# Reading an Interface: Binder Variants Against a CheY-like Receiver

The target is annotated as FOG: CheY-like receiver, from Bacillales, and the sequence used may be one domain of it. Receiver domains of this family are best known from bacterial signalling.

Target sequence: MAIAVVVNDEGIVTPIVEGTILRIIQQDHSVEDLRNPALDLTEGRRGATLRKAIELGATTFVAPPETFCELSYKKAQEEQISFINIPANQSFAQVAEQLKSGTIQQSNELPADEVVASAPVTK

The site joins three parts of the target: a loop at Asp9 to Gly11, strands that include Thr20 to Ile25 and His29 to Arg35, and helical residues Phe92, Ala93 and Ala96. It mixes acidic side chains (Asp9, Glu10, Glu32, Asp33) with greasy ones (Ile21, Val31, Leu34, Phe92).

The binder is an 81-residue miniprotein.

Starting design: MSQEERLREAFEEGMALLGSSRETMRLMIDALVEEGVTVRYPGGEDPMPEFIEFEASEERFDRVLERFRERVREERRRRQQ

Backbone model:
């Protein structure tokens, strides 16, 4: 059971489409950093990163506002992803400390106003 | 010189300029990841160059070092403003 988080090059936890690193925190606390798949795409960006995280064993995703759009949020719920909802602009160090201390709660839902409209599917 | 030795040498260069192991390692991991190299390390503490694992061709590793050094210079310039 692993936790996925996206961070930018300043170490801030970001929405999927704003970060450069997909970070996977394994059950044994080891970390795997890889290029965020969203960087290489113009559409389906959130879904691609979600799929990669699931492939790497993530069952939980750290989600500041706007991390998921409607389509990727539905997919995450179908895959039974738990969410760690956090405020915008928190550093990974802050989030990691909260994970370690157990002060962050997981949920199977995100606030509706933090899920963005999906980009129109182009034909 | 091995990739491990060159990485350690680059880290020490970054440390001399930035004075922070946390920031230097962040820039190093950023450079690796930007080049498409997956990086693995123990959690719970700030990573150090001897504890990260990665695989890269010599050509890719050379680009990582070049990118890392660029980022260190940019960060130092930013702090002097």
């Amino acid at each position: 059971m692993a936790i996925a988080v996206v961070v930018n090059d300043e170490g801030i936890v970001t929405p999927i489409v704003e970060g450069t690193i997909l970070r996977i925190i394994q059950q044994d606390h080891s970390v795997e950093d890889l290029r965020n798949p969203a960087l290489d795409l113009t559409e389906g960006r959130r879904g691609a990163t979600l799929r990669k995280a699931i492939e790497l064993g993530a069952t939980t995703f750290v989600a500041p506002p706007e991390t998921f759009c409607e389509l990727s949020y539905k997919k995450a719920q179908e895959e039974q992803i738990s969410f760690i909802n956090i405020p915008a602009n928190q550093s990974f160090a802050q989030v990691a400390e909260q994970l370690k201390s157990g002060t962050i709660q997981q949920s199977n839902e995100l606030p509706a106003d933090e899920v963005v409209a999906s980009a129109p599917v182009t034909k | 010189m091995s990739q491990e030795e060159r990485l350690r040498e680059a880290f020490e260069e970054g440390m001399a300029l930035l004075g922070s192991s946390r920031e230097t390692m962040r820039l190093m991991i950023d450079a690796l990841v930007e080049e498409g190299v997956t990086v693995r390390y123990p959690g719970g503490e700030d990573p150090m160059p001897e504890f990260i694992e990665f695989e890269a061709s010599e050509e890719r590793f050379d680009r990582v070092l070049e990118r890392f050094r660029e980022r260190v210079r940019e960060e130092r310039r930013r702090r002097q403003q």

Its helix 2 faces the Asp9 loop and the strands, while its strand 1 runs beside target residues His29 to Asp33, joined to them by backbone hydrogen bonds. Structures and effects on binding alike are computed here; none has been measured.

## 1. D30N and D62Q

What happens when Asp30, on helix 2 beside target Asp9, becomes Asn, and Asp62, on helix 3 away from the target, becomes Gln?

Prediction: computed binding goes up, and this variant becomes the running best. The old Asp30 rests against target Asp9; Asn30 instead hydrogen-bonds to that residue's backbone through its side chain. A likely reason is that Asn removes a negative charge from beside an acidic residue. Gln62 touches nothing, though the pair is not tested separately.

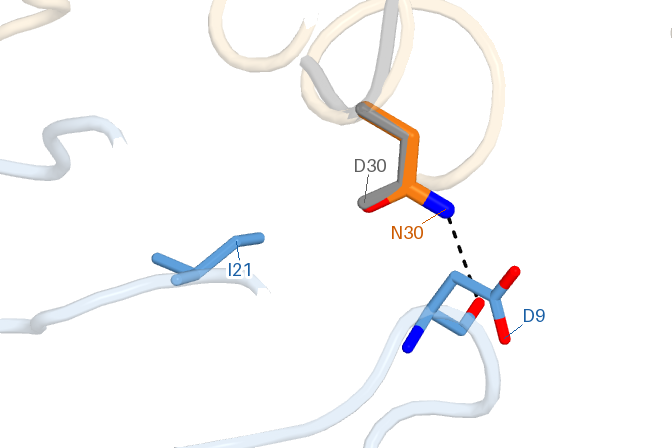
Close-up of D30N near target Asp9 and Ile21, with the old side chain gray, the new one orange and the target's residues blue. These views use one predicted model apiece and draw its polar contacts as dashes; the text counts only contacts that most of the models share.

## 2. E34Y and T38N

Can Glu34, on helix 2 near target Asp9 and Arg35, become Tyr while Thr38, in the loop before strand 1, becomes Asn?

Prediction: the variant ranks level with the running best, which stays in place. Glu34 puts a negative charge near target Asp9, and Tyr34 removes it. The hydrogen bond to target Arg35 survives, perhaps because it comes from the binder's backbone. Thr38 leans on target Glu32, whereas Asn38 only grazes Asp33, Leu34 and Arg35.

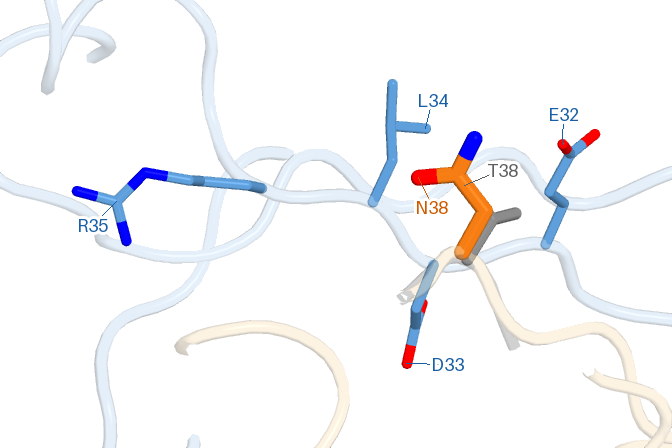
Close-up of T38N with target Glu32, Asp33, Leu34 and Arg35.

## 3. I29F and T38F

Is there room for two Phe side chains, one replacing Ile29 on helix 2 and one replacing Thr38 in the loop?

Prediction: the variant is much less likely to bind, by the model, and is not carried forward. In the running best, Ile29 sits against target Asp33 and Thr38 against target Glu32. The model settles on no reliable placement for the variant, so its new contacts cannot be read. Phe is bulkier than either original residue, which may be the trouble, but nothing shows which replacement matters more.

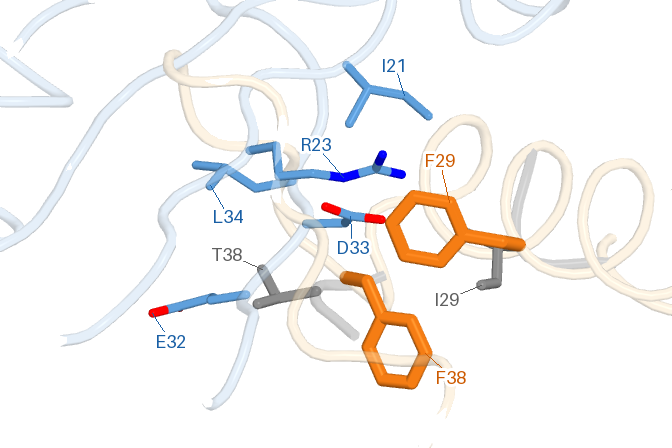
Close-up of T38F and I29F, with the variant laid onto the earlier design's pose, near target Ile21, Arg23, Glu32, Asp33 and Leu34.

## 4. I29V and E45Y

What if Ile29 is trimmed to Val, while Glu45, in the loop after strand 1 and free of the target, becomes Tyr?

Prediction: this variant ranks worse, and the running best is kept. Val29 only brushes target Asp33. Tyr45 gains contact with target Arg23, Val31 and Phe92, and the binder's Asp46 forms a salt bridge with target Lys100. Against that, the binder's Gly43 loses its backbone hydrogen bond with target His29. That loss may outweigh the gains, though the two replacements remain entangled.

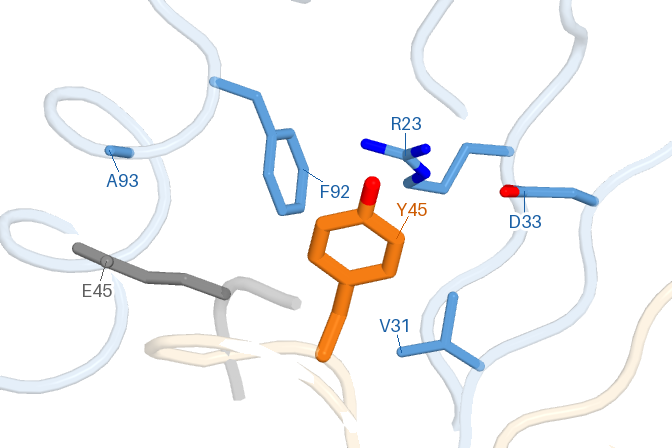
Close-up of E45Y near target Arg23, Val31, Asp33, Phe92 and Ala93.

## 5. T38S and Y41P

How does the interface respond when Thr38 becomes Ser and Tyr41, in the middle of strand 1, becomes Pro?

Prediction: computed binding goes down by a large margin, so the running best is unchanged. Tyr41 hydrogen-bonds to target Arg23 and Asp33, pairs backbone to backbone with Val31, and rests against Val31 and Asp33. The variant has no trustworthy placement. Pro lacks the backbone N–H that other residues can offer a strand partner, a plausible cause, but T38S is not ruled out.

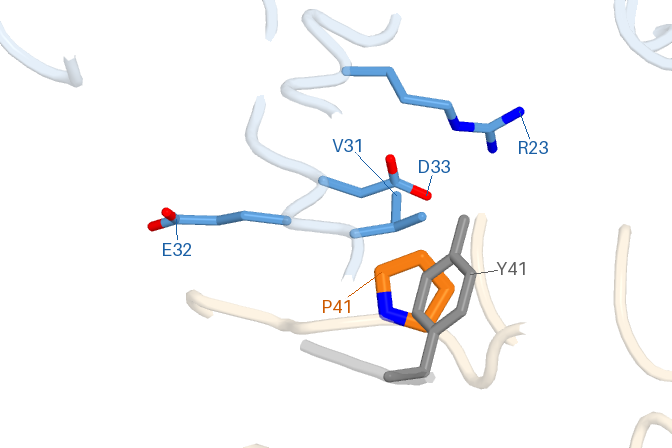
Close-up of Y41P, with the variant laid onto the earlier design's pose, near target Arg23, Val31, Glu32 and Asp33.

## 6. E34A and E45D

Does binding need the side chain of Glu34, if it is cut back to Ala while Glu45 is shortened to Asp?

Prediction: no real change in computed binding, and the running best stands. Ala34 loses the negative charge near target Asp9 but keeps the backbone hydrogen bond to target Arg35. Residue 45 is clear of the target before and after. The retained backbone bond may explain why so little shifts.

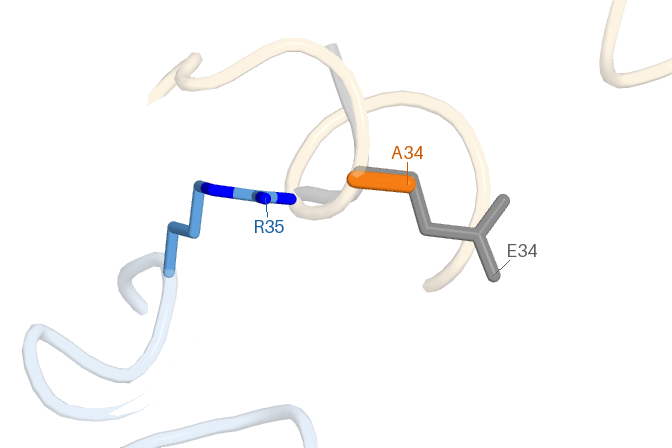
Close-up of E34A beside target Arg35.

## 7. E34D and R40S

What if Glu34 is shortened to Asp, and Arg40, on strand 1 opposite target Glu32, becomes Ser?

Prediction: the variant is about as likely to bind as the running best, by the model, and does not replace it. Asp34 makes only a slight contact with target Arg35. Ser40 gives up Arg40's salt bridge with target Glu32, leaving light contact with Val31 and Glu32. The binder's Val39 now rests against target Asp33, which may partly compensate.

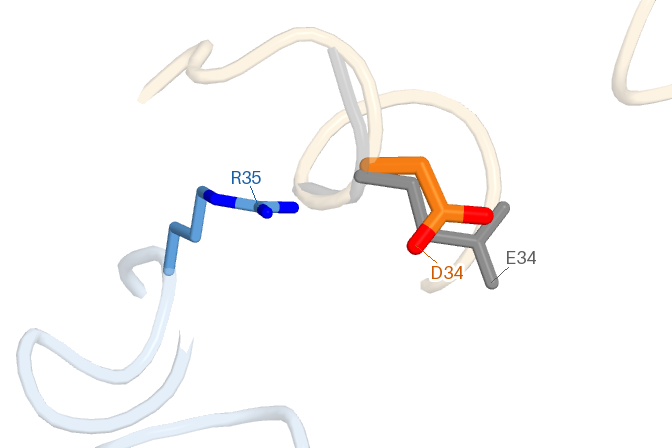
Close-up of E34D beside target Arg35.

## 8. G43L and P47V

Could the loop after strand 1 do more, with Gly43 changed to Leu near target His29, and Pro47, clear of the target, changed to Val?

Prediction: the pair is predicted to improve binding and becomes the running best, now carrying N30, Q62, L43 and V47. Leu43 keeps Gly43's backbone hydrogen bond with target His29 and adds side-chain contact with His29, Val31 and Phe92. Greasy Leu probably suits Val31 and Phe92. The binder's Ile29 loses its firm contact with Asp33. Val47 touches nothing, yet its share is not isolated.

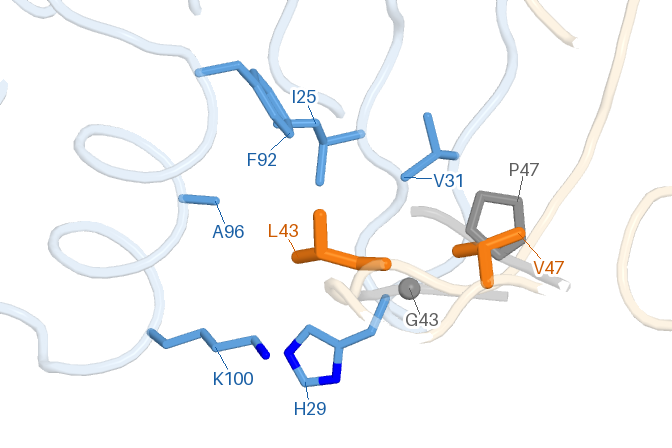
Close-up of G43L and P47V near target Ile25, His29, Val31, Phe92, Ala96 and Lys100.

## 9. E70R and R76H

Does charge matter away from the interface, with Glu70 changed to Arg and Arg76 to His, both on helix 3?

Prediction: computed binding holds steady, and the running best remains. Neither position has a steady contact with the target before or after, so the replacements leave the listed interface as it was.

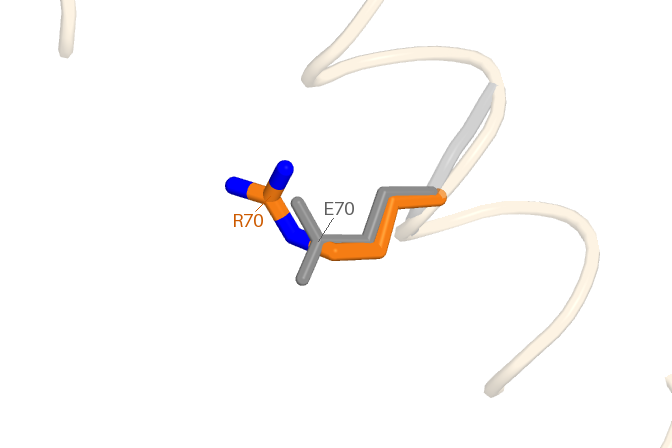
Close-up of E70R, with no target residue close enough to be drawn.

## 10. E55T and E75A

What follows from removing two more negative charges, with Glu55 in a loop becoming Thr and Glu75 on helix 3 becoming Ala?

Prediction: the variant ranks much the same, and nothing is carried forward. Both residues stay clear of the target. The binder's Leu43 loses its side-chain contact with target His29, but this does not register as a change in rank.

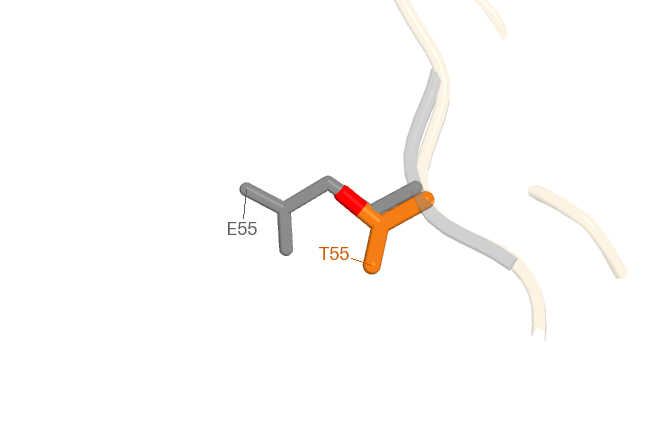
Close-up of E55T, with no target residue close enough to be drawn.

## 11. E34D and R40N

If Glu34 is again shortened to Asp, how does Arg40 fare as Asn, which is polar but uncharged?

Prediction: neither gain nor loss is expected, so the running best holds its place. Asp34 retains the backbone hydrogen bond to target Arg35. Asn40 still rests against target Glu32 but cannot form Arg40's salt bridge. The binder's Arg71 gains one with target Asp9, which may offset the loss.

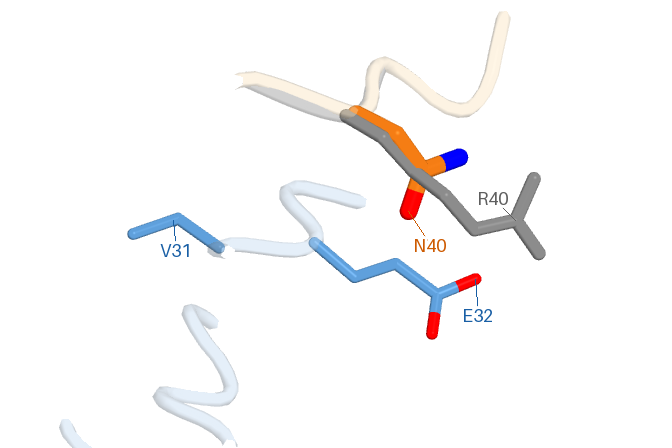
Close-up of R40N near target Val31 and Glu32.

## 12. N30T and E34R

Can helix 2 meet acidic Asp9 differently, with Asn30 becoming Thr and Glu34 becoming Arg?

Prediction: computed binding barely moves, leaving the running best as it was. Thr30 still sits against target Asp9 but loses Asn30's hydrogen bond to its backbone. Arg34 forms a salt bridge with Asp9, hydrogen-bonds to and rests against target Thr20, and keeps the backbone bond to Arg35. Gains and losses may cancel.

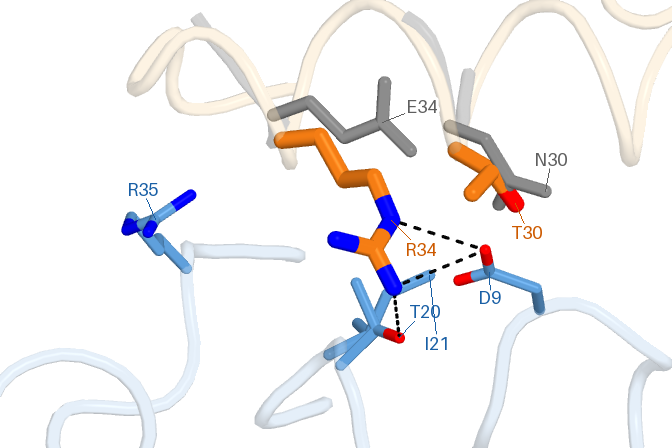
Close-up of E34R and N30T near target Asp9, Thr20, Ile21 and Arg35.

## 13. N30K and E34F

What if the positive charge sits at position 30 instead, as Lys, with aromatic Phe at 34?

Prediction: the variant is predicted to impair binding, and the running best is retained. Lys30 touches target Asp9 without Asn30's hydrogen bond, while Phe34 keeps only the backbone bond to Arg35. Elsewhere, the binder's Arg26 loses contact with Glu10, Val33 with Ile21, and Arg40 its salt bridge with Glu32. These larger side chains may disturb their neighbours; which one does so is unresolved.

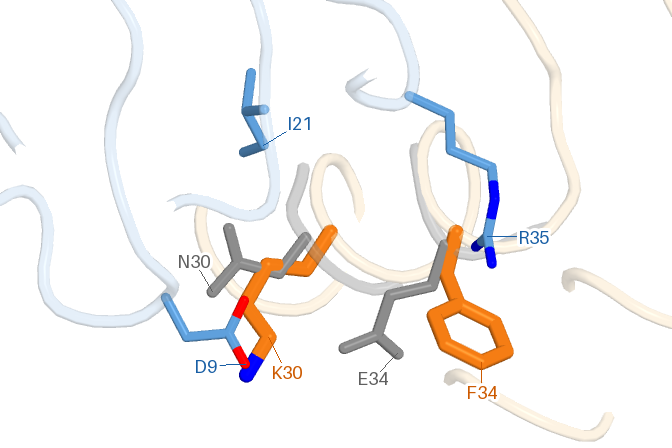
Close-up of N30K and E34F near target Asp9, Ile21 and Arg35.

## 14. V33M and G44Q

Does a longer greasy side chain help at Val33, on helix 2 over target Ile21 and Leu34, when Gly44 in the loop also becomes Gln?

Prediction: this variant ranks far worse and is dropped. Met33 touches the same target residues as Val33: Ile21, Asp33, Leu34 and Arg35. Gln44 only skims Phe92. The losses lie elsewhere: the binder's Arg26 and Asn30 both give up hydrogen bonds to the backbone of Asp9, and its Glu45 comes near like-charged Glu97. The contacts do not say which replacement is responsible.

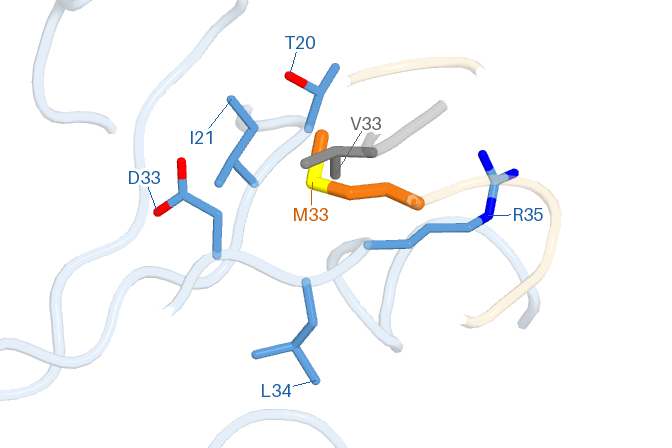
Close-up of V33M near target Thr20, Ile21, Asp33, Leu34 and Arg35.

## 15. R26L and N30D

How important is polar contact with the Asp9 loop, if Arg26 on helix 2 becomes Leu and Asn30 returns to Asp?

Prediction: computed binding goes down, and the running best stays. Leu26 touches target Glu10 and Gly11 but cannot replace Arg26's hydrogen bond to the backbone of Asp9. Asp30 gains a hydrogen bond to Thr20, yet sets a negative charge beside Asp9, a probable cost. The binder's Arg71 gains a salt bridge with Asp9, which does not rescue the pair.

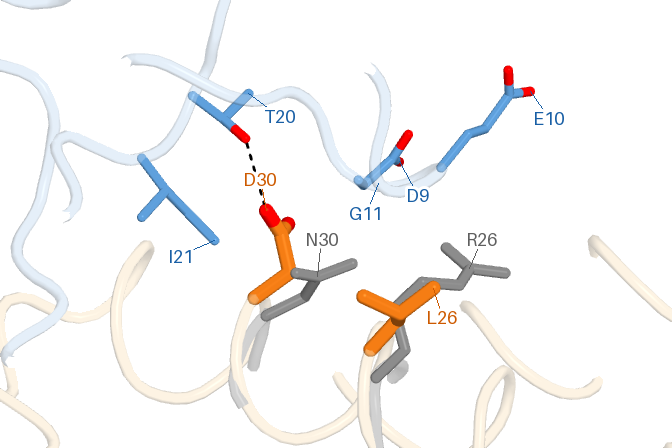
Close-up of N30D and R26L near target Asp9, Glu10, Gly11, Thr20 and Ile21.

## 16. R26K and I29K

Will Lys serve at both Arg26 and Ile29 on helix 2?

Prediction: the variant is far less likely to bind, by the model, and the running best is kept. Lys26 gains a salt bridge with target Glu10 but loses Arg26's hydrogen bond to the backbone of Asp9. Lys29 replaces a greasy residue and lies near like-charged target Arg23, a plausible source of repulsion. The binder's Tyr41 loses its hydrogen bond to Arg23, and Leu43 both its contacts with His29.

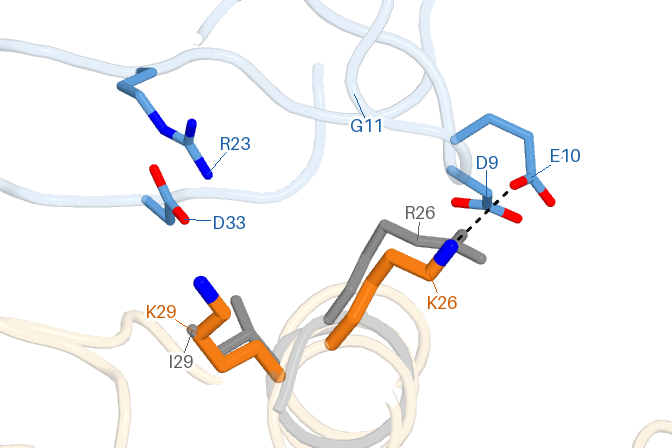
Close-up of R26K and I29K near target Asp9, Glu10, Gly11, Arg23 and Asp33.

## The overall best

The overall best is the variant from trial 8, carrying D30N, D62Q, G43L and P47V. It ranks far better than the starting design, and its modelled interface is confident.

Final design: MSQEERLREAFEEGMALLGSSRETMRLMINALVEEGVTVRYPLGEDVMPEFIEFEASEERFQRVLERFRERVREERRRRQQ

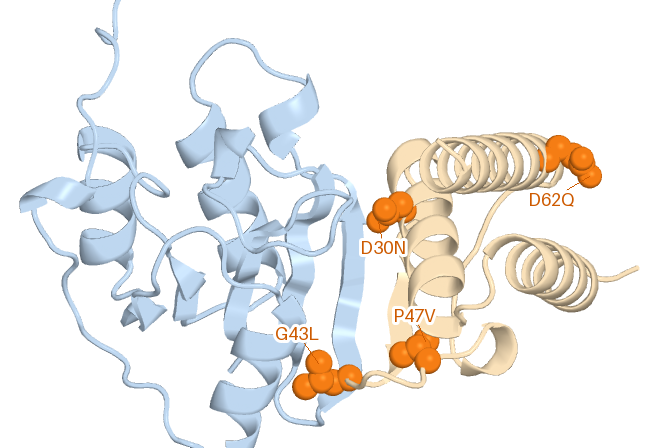
The whole final complex, with the target pale blue, the binder pale orange and the side chains that differ from the start shown as orange spheres.

## What this target wants from a binder

Beside Asp9, the predictions favor a neutral residue at position 30: Asn appears in a winning pair and Thr in a level one, while Asp and Lys appear in losing pairs. Arg26 is worth keeping, since Leu and Lys both come with losses.

On strand 1, Tyr41 deserves protection, and Pro is best avoided there. Leu43 gives His29, Val31 and Phe92 a greasy partner. Val33 is the safer choice over Ile21 and Leu34, and Ile29 is best left alone, although every test at these two positions is paired with another replacement.

Position 34 tolerates Tyr, Ala, Asp and Arg; only the pair with Phe loses. Arg40's salt bridge seems dispensable, as Ser and Asn both hold level. At position 38, Asn is tolerated, Phe looks risky, and Ser remains unresolved. Residues clear of the target, such as 55, 70, 75 and 76, offer freedom rather than gains.